Engineer: The target is a WXG100 family type VII secretion target from Glycomyces.

Target sequence: MASTAEIKAQIQSAIEQVNEAAASLGNAQSQTDTAIGTGAGATQETSSSLPGEALGQWQQAKERLEEALNLYQAGAETFEQYINTI

Starting binder: MSERLRREVEELIKLAKEAAEVGKRSGYEPFAFVARNWKNALKLMLEEGDEEGAKRLARSALRALDFFSQNPHPEAEEIIRRLYEEAKRVLS

Folding the sequences together gives this model.
Amino acid sequence: MASTAEIKAQIQSAIEQVNEAAASLGNAQSQTDTAIGTGAGATQETSSSLPGEALGQWQQAKERLEEALNLYQAGAETFEQYINTI
Amino acid sequence: MSERLRREVEELIKLAKEAAEVGKRSGYEPFAFVARNWKNALKLMLEEGDEEGAKRLARSALRALDFFSQNPHPEAEEIIRRLYEEAKRVLS
Repeated sequence: MASTAEIKAQIQSAIEQVNEAAASLGNAQSQTDTAIGTGAGATQETSSSLPGEALGQWQQAKERLEEALNLYQAGAETFEQYINTI
Repeated sequence: MSERLRREVEELIKLAKEAAEVGKRSGYEPFAFVARNWKNALKLMLEEGDEEGAKRLARSALRALDFFSQNPHPEAEEIIRRLYEEAKRVLS
């Protein structure tokens, strides 16, 4: 049977793995911003609706990344709460 | 935990607190989140004298800082550098 100390250490390790995921997510957000800026700059003079549609889809991708980060934050906080009960 | 390691962990906690504040005020949410987690975990490891935990966290922090360094938010560049150096001191 794992000790309380062992359980807390494993939970902190899981939070550390989520920290690395969140950092990678932050990098993805920055790259998406750069791509949106590049795409917008390349298509300033178009009469086509397709560039706006593509940029809108990438904006939606950014929103999903923000939602994922919120869930990472909530999960870490919930595990911290649990650690404080044991 | 040695007195030297305790001092380095305490310094890393201070930097993590500062980093979380930088992340919050600049809107760099993933950085603020991760820095807050470093602060909380290091405080627990310090309270429990968990040298192995502190070193494990420092290694994980270096990996996360590599990601943040790829597209650094201008307001976080200096604190990222300081965090990197201090995490290495925890491991030395």

All structures and outcomes here are computed predictions, not measurements.

The first swap is F68W, where the binder's Phe68, in helix 3, rests against target Ala23. What happens?

Analyst: Predicted affinity falls sharply, and no reliable binding pose emerges. The larger indole probably does not fit against the target helix. The starting binder remains the parent, the best design so far, on which each step builds.

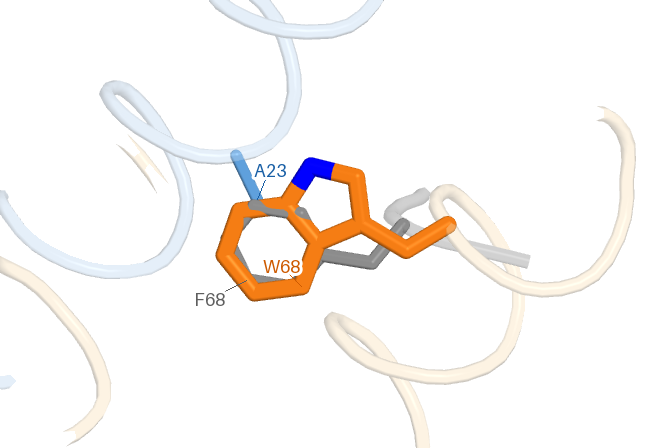
F68W beside target Ala23, with the old side chain gray, the new one orange and target residues blue. These views use one predicted model apiece and draw its polar contacts as dashes; a bond that most other predictions lack is treated as absent in the text.

Engineer: What about V34A? The binder's Val34, in helix 2, sits against target Asn19.

Analyst: It is predicted to be very damaging. The binder cannot be placed with confidence, which suggests valine's branched side chain supplies packing that alanine cannot.

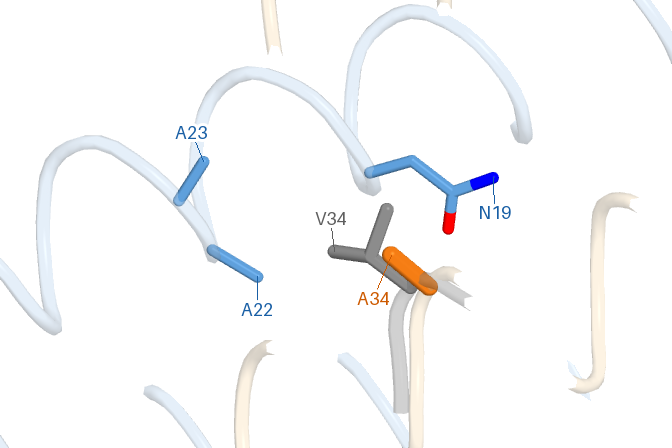
V34A near target Asn19, Ala22 and Ala23.

Engineer: R63T replaces a helix 3 arginine that contacts target Glu20 and forms a salt bridge with it.

Analyst: Computed binding goes up, and this becomes the parent. Threonine still touches Glu20, without the bridge. Binder Phe33 loses contact with target Val18 and Ala76, and binder Ala64 with Glu20, so the contacts do not explain the gain.

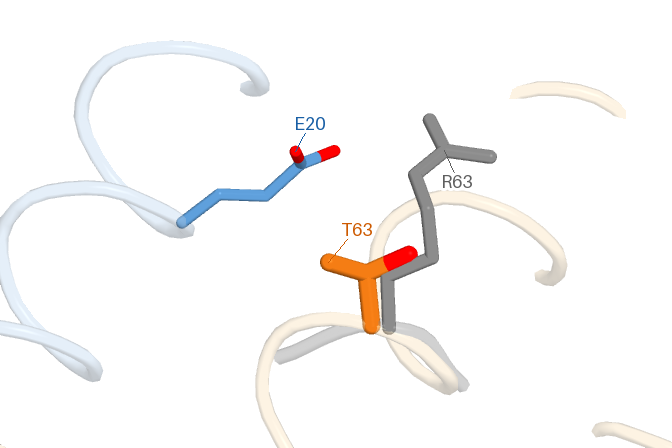
R63T beside target Glu20.

Engineer: And F67G? That helix 3 ring lies against target Ala23 and Ser24.

Analyst: Predicted affinity falls steeply. Glycine only grazes target Ala23 and Asn27, and binder Arg36 loses a salt bridge to target Glu77, although the packing lost in the previous step returns. Either the missing ring or glycine's poor helix propensity could be responsible.

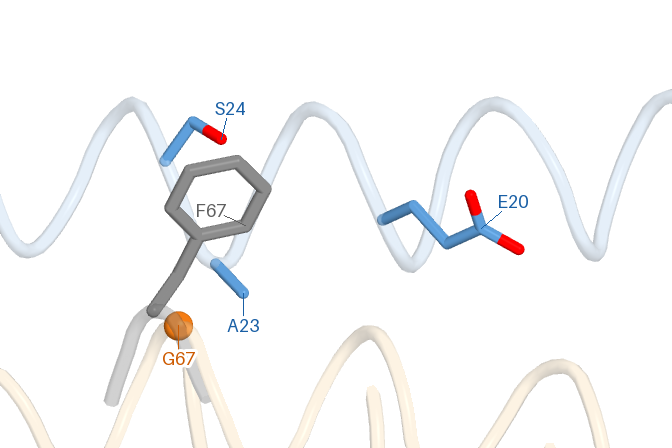
F67G near target Glu20, Ala23 and Ser24.

Engineer: How does F67A fare, replacing the same ring?

Analyst: It is predicted to be tolerated, with essentially no change, and the parent stays. Alanine keeps contact with target Ala23. The ring seems dispensable, so glycine probably suffers from flexibility or from lacking even a methyl group.

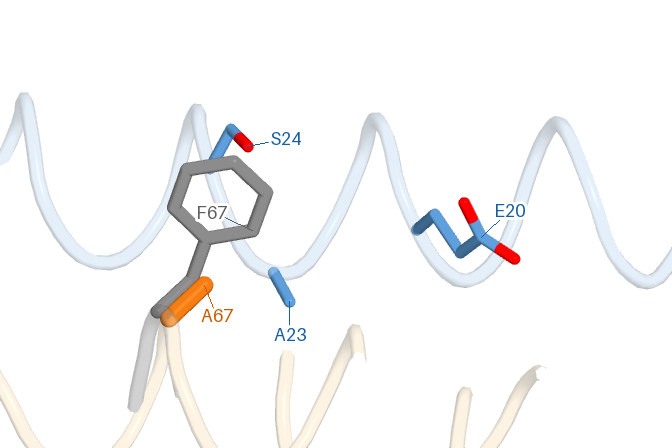
F67A near target Glu20, Ala23 and Ser24.

Engineer: S60Q changes a helix 3 serine that hydrogen-bonds to target Glu20 and the backbone of target Glu16.

Analyst: Computed binding goes down a long way, leaving no dependable pose. Serine reaching the target's backbone implies a close approach, probably too close for glutamine.

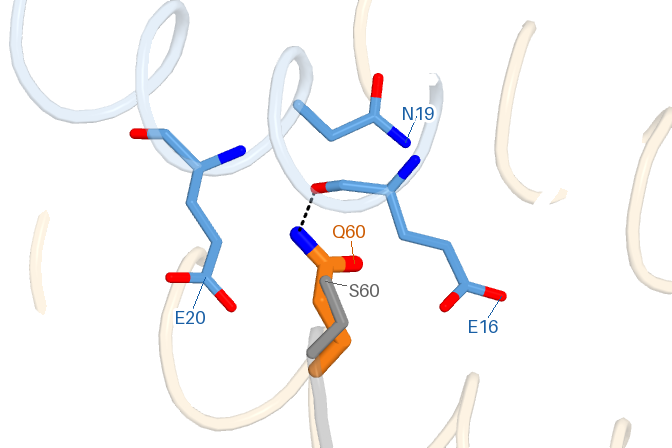
S60Q near target Glu16, Asn19 and Glu20.

Engineer: What does R56M do? Binder Arg56, in helix 3, lies against target Glu16 in a salt bridge.

Analyst: The swap is predicted to be severely damaging. Methionine touches target Ser13 instead. Binder Arg36 also loses its bridge to target Glu77, and binder Gln70 its packing against target Asn27. A positive charge facing Glu16 appears important.

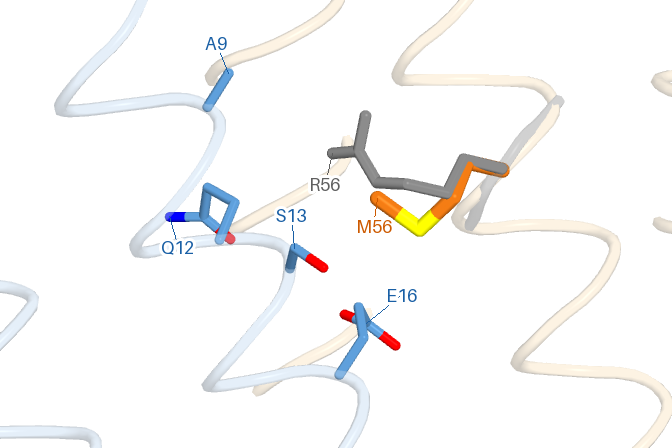
R56M near target Ala9, Gln12, Ser13 and Glu16.

Engineer: Consider T63R/Q70E, both in helix 3. Binder Thr63 touches target Glu20, while binder Gln70 leans on target Asn27 and hydrogen-bonds to it.

Analyst: Predicted affinity falls. Arginine regains its salt bridge, and glutamate keeps the hydrogen bond but not the packing. The step undoes an earlier gain, so the effect of Q70E itself is unclear.

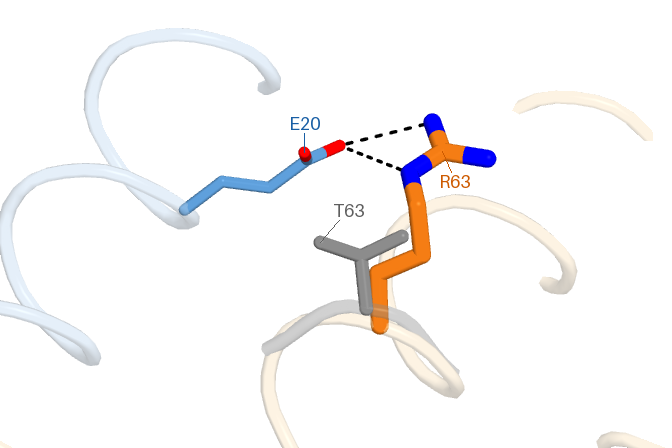
T63R, from T63R/Q70E, beside target Glu20.

Engineer: S60K returns to the serine bonded to target Glu16 and Glu20. What follows?

Analyst: A large drop in computed binding, with no trustworthy pose. Lysine's charge ought to suit those glutamates, so, as with glutamine, length is the likely problem.

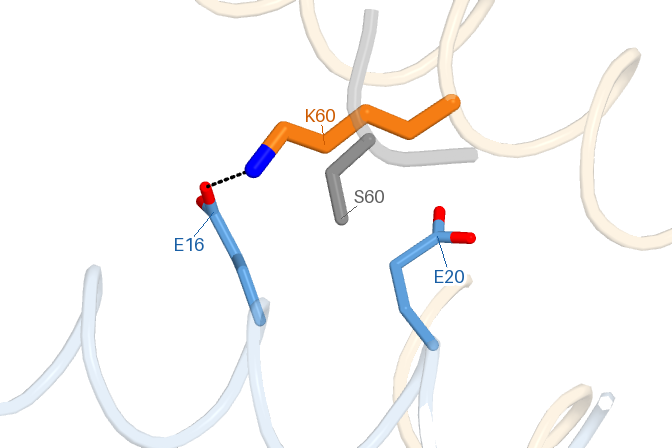
S60K near target Glu16 and Glu20.

Engineer: And M45K? This helix 2 methionine only brushes target Gln12 and Glu16.

Analyst: Predicted affinity falls heavily. Lysine just skims Gln12. Binder Phe33 and Val34 gain contacts, but binder Arg36 loses its bridge to target Glu77, and binder Arg56 its packing against Glu16. Methionine may help position the binder's own helices, though the contacts cannot settle that.

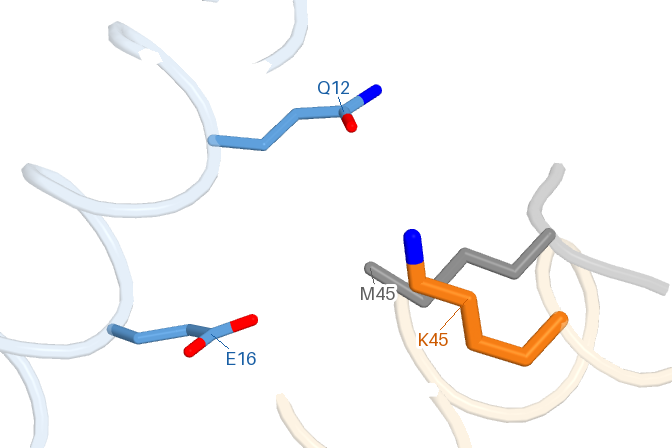
M45K near target Gln12 and Glu16.

Engineer: N37T/F67N alters a helix 2 asparagine that touches and hydrogen-bonds to target Asn19, plus the ring over target Ala23 and Ser24.

Analyst: The pair is predicted to be damaging. Threonine keeps the hydrogen bond and meets target Ile15, while the new asparagine retains the ring's contacts and bonds to Ser24. Both favor helices rather poorly, a possible cost, but neither can be singled out.

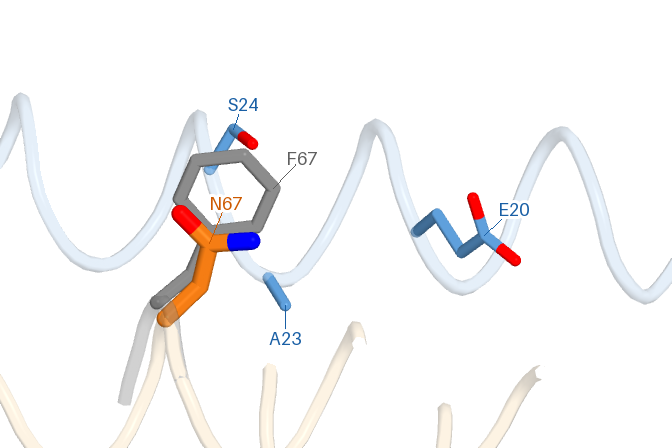
F67N, from N37T/F67N, near target Glu20, Ala23 and Ser24.

Engineer: What about Q70G, at the glutamine that touches and bonds to target Asn27?

Analyst: Computed binding goes down sharply. Glycine hardly reaches Asn27, and a new contact between binder Leu44 and target Gln12 does not compensate. The lost hydrogen bond and a looser helix end may both matter.

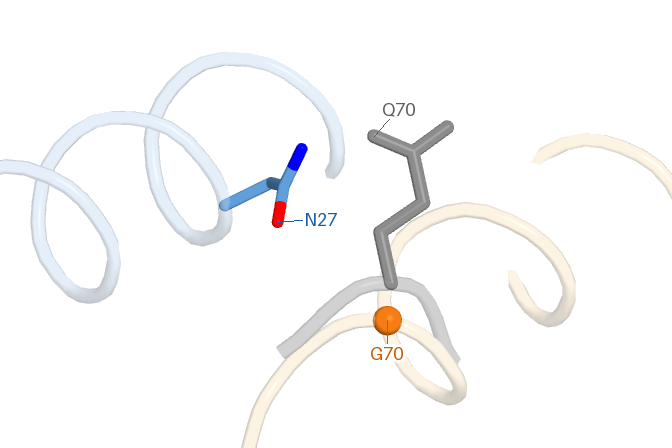
Q70G beside target Asn27.

Engineer: A64T changes a helix 3 alanine in only faint contact with target Asn19, Glu20 and Ala23.

Analyst: Predicted affinity rises, making R63T/A64T the parent. Threonine settles against Asn19 and Glu20, and binder Phe33 regains target Val18 and Ala76. Some contacts go, including the hydrogen bond from binder Ser60 to Glu20. The slightly larger side chain plausibly fills spare room.

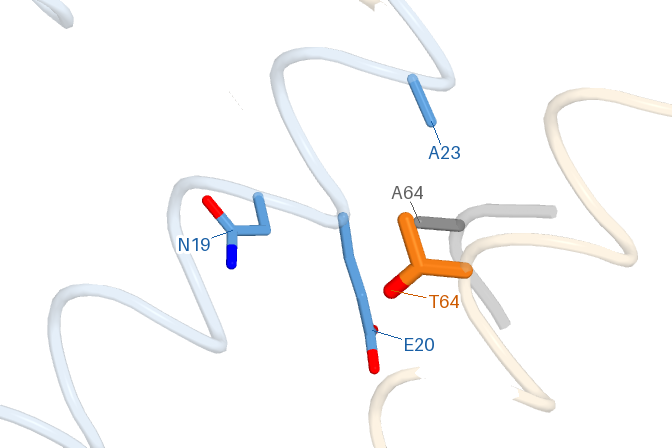
A64T near target Asn19, Glu20 and Ala23.

Engineer: How about L57K? Binder Leu57, in helix 3, rests on target Glu16.

Analyst: It is predicted to be highly damaging, and no convincing pose remains. Despite the nearby acid, this position seems to need leucine's nonpolar bulk more than an opposite charge.

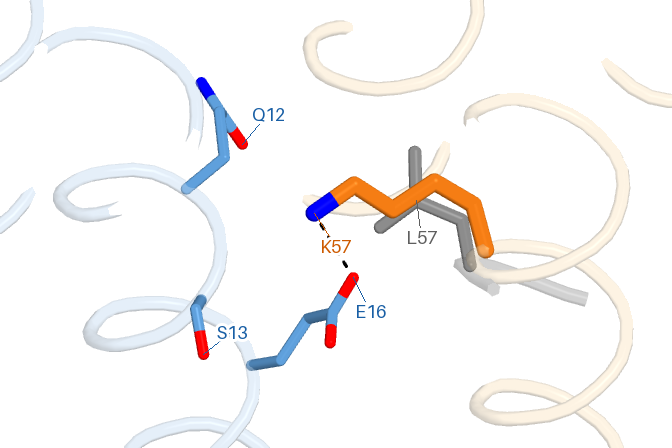
L57K near target Gln12, Ser13 and Glu16.

Engineer: F68L revisits the phenylalanine against target Ala23.

Analyst: Computed binding goes down greatly. Leucine still touches Ala23, binder Thr64 loses target Glu20, and binder Asn37 gains packing with target Asn19. These small shifts explain little, but alongside the tryptophan result, the drop suggests phenylalanine's particular shape matters.

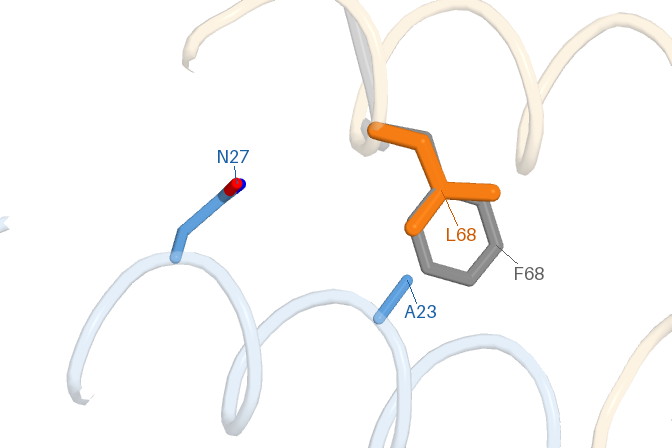
F68L near target Ala23 and Asn27.

Engineer: And V34S/N71L? Binder Val34 contacts target Asn19. Binder Asn71, in the loop after helix 3, hydrogen-bonds to target Asn27 and touches both it and target Ser30.

Analyst: Predicted affinity falls far, and the binder's placement becomes uncertain. Serine offers less packing, and leucine's side chain cannot hydrogen-bond. Either could be responsible, though V34A already points to a sensitive position.

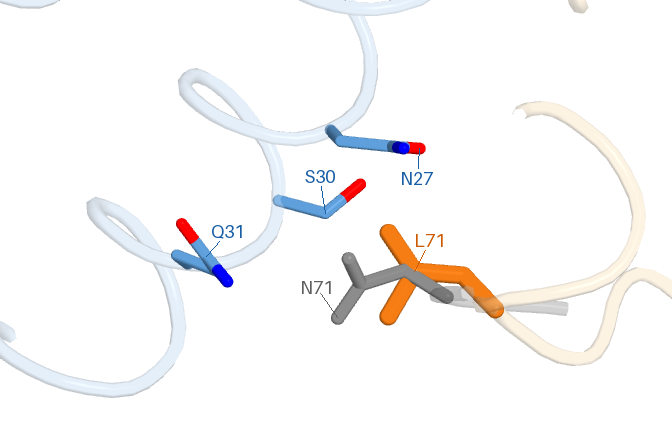
N71L, from V34S/N71L, near target Asn27, Ser30 and Gln31.

Engineer: Take T63R/F67A. Binder Thr63 now only grazes target Glu20. Binder Phe67 touches target Glu20 and Ala23, and its backbone hydrogen-bonds to target Asn27.

Analyst: Together they are predicted to be advantageous, and both pass into the parent. Arginine restores the Glu20 salt bridge, while alanine keeps only the backbone bond. Removing the ring may give arginine better access to Glu20, but neither swap is isolated alongside Thr64, so the credit goes to the pair.

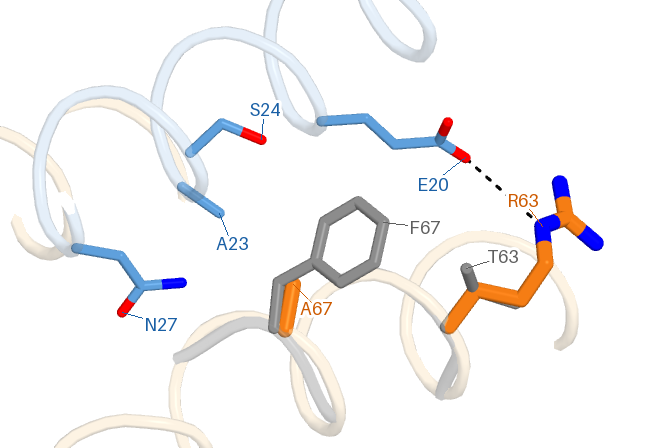
T63R/F67A near target Glu20, Ala23, Ser24 and Asn27.

Engineer: What does H73Y do? This loop histidine has no lasting contact with the target.

Analyst: Computed binding is about level, so the parent stays. Tyrosine finds no stable partner either, which probably explains the indifference.

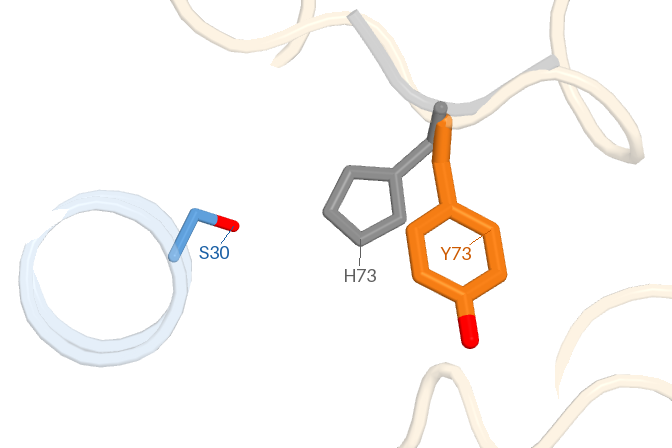
H73Y near target Ser30.

Engineer: Which design comes out best?

Analyst: The one carrying A64T/F67A, with Arg63 back as it began. Its predicted affinity is far above the starting binder's, and its interface is modelled with confidence.

Final binder: MSERLRREVEELIKLAKEAAEVGKRSGYEPFAFVARNWKNALKLMLEEGDEEGAKRLARSALRTLDAFSQNPHPEAEEIIRRLYEEAKRVLS

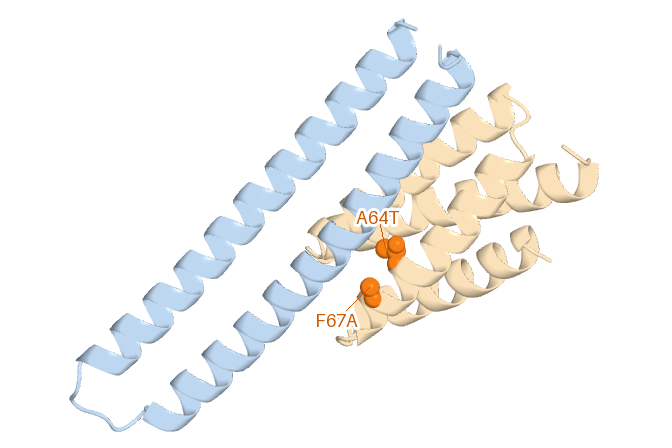
The final complex, with the target pale blue, the binder pale orange and the A64T/F67A side chains as orange spheres.

Engineer: What does this target want from a binder?

Analyst: The predictions favor two helices fitted closely against it. On binder helix 2, Pro30 meets target Gly26 and Leu69, while aromatic Phe33 covers a patch including target Val18, Ala22 and Tyr72, though neither binder position is varied here. Binder Val34 supplies branched packing against target Asn19, binder Asn37 hydrogen-bonds to that same residue, and binder Arg36 pairs with target Glu80.

On helix 3, they favor positive Arg56, nonpolar Leu57 and small Ser60, all facing target Glu16. Binder Thr64 fits against target Asn19 and binder Phe68 against target Ala23, while the binder's Gln70 and Asn71 offer amides to target Asn27. Binder position 63 depends on context, with arginine favored alongside Thr64 and Ala67.

The predictions argue against glycine at binder positions 67 and 70, long side chains at 60, trimming Val34, neutralizing Arg56 and resizing Phe68. They also disfavor lysine at 45, 57 and 60, so a nearby target glutamate is not reason enough to add a positive charge.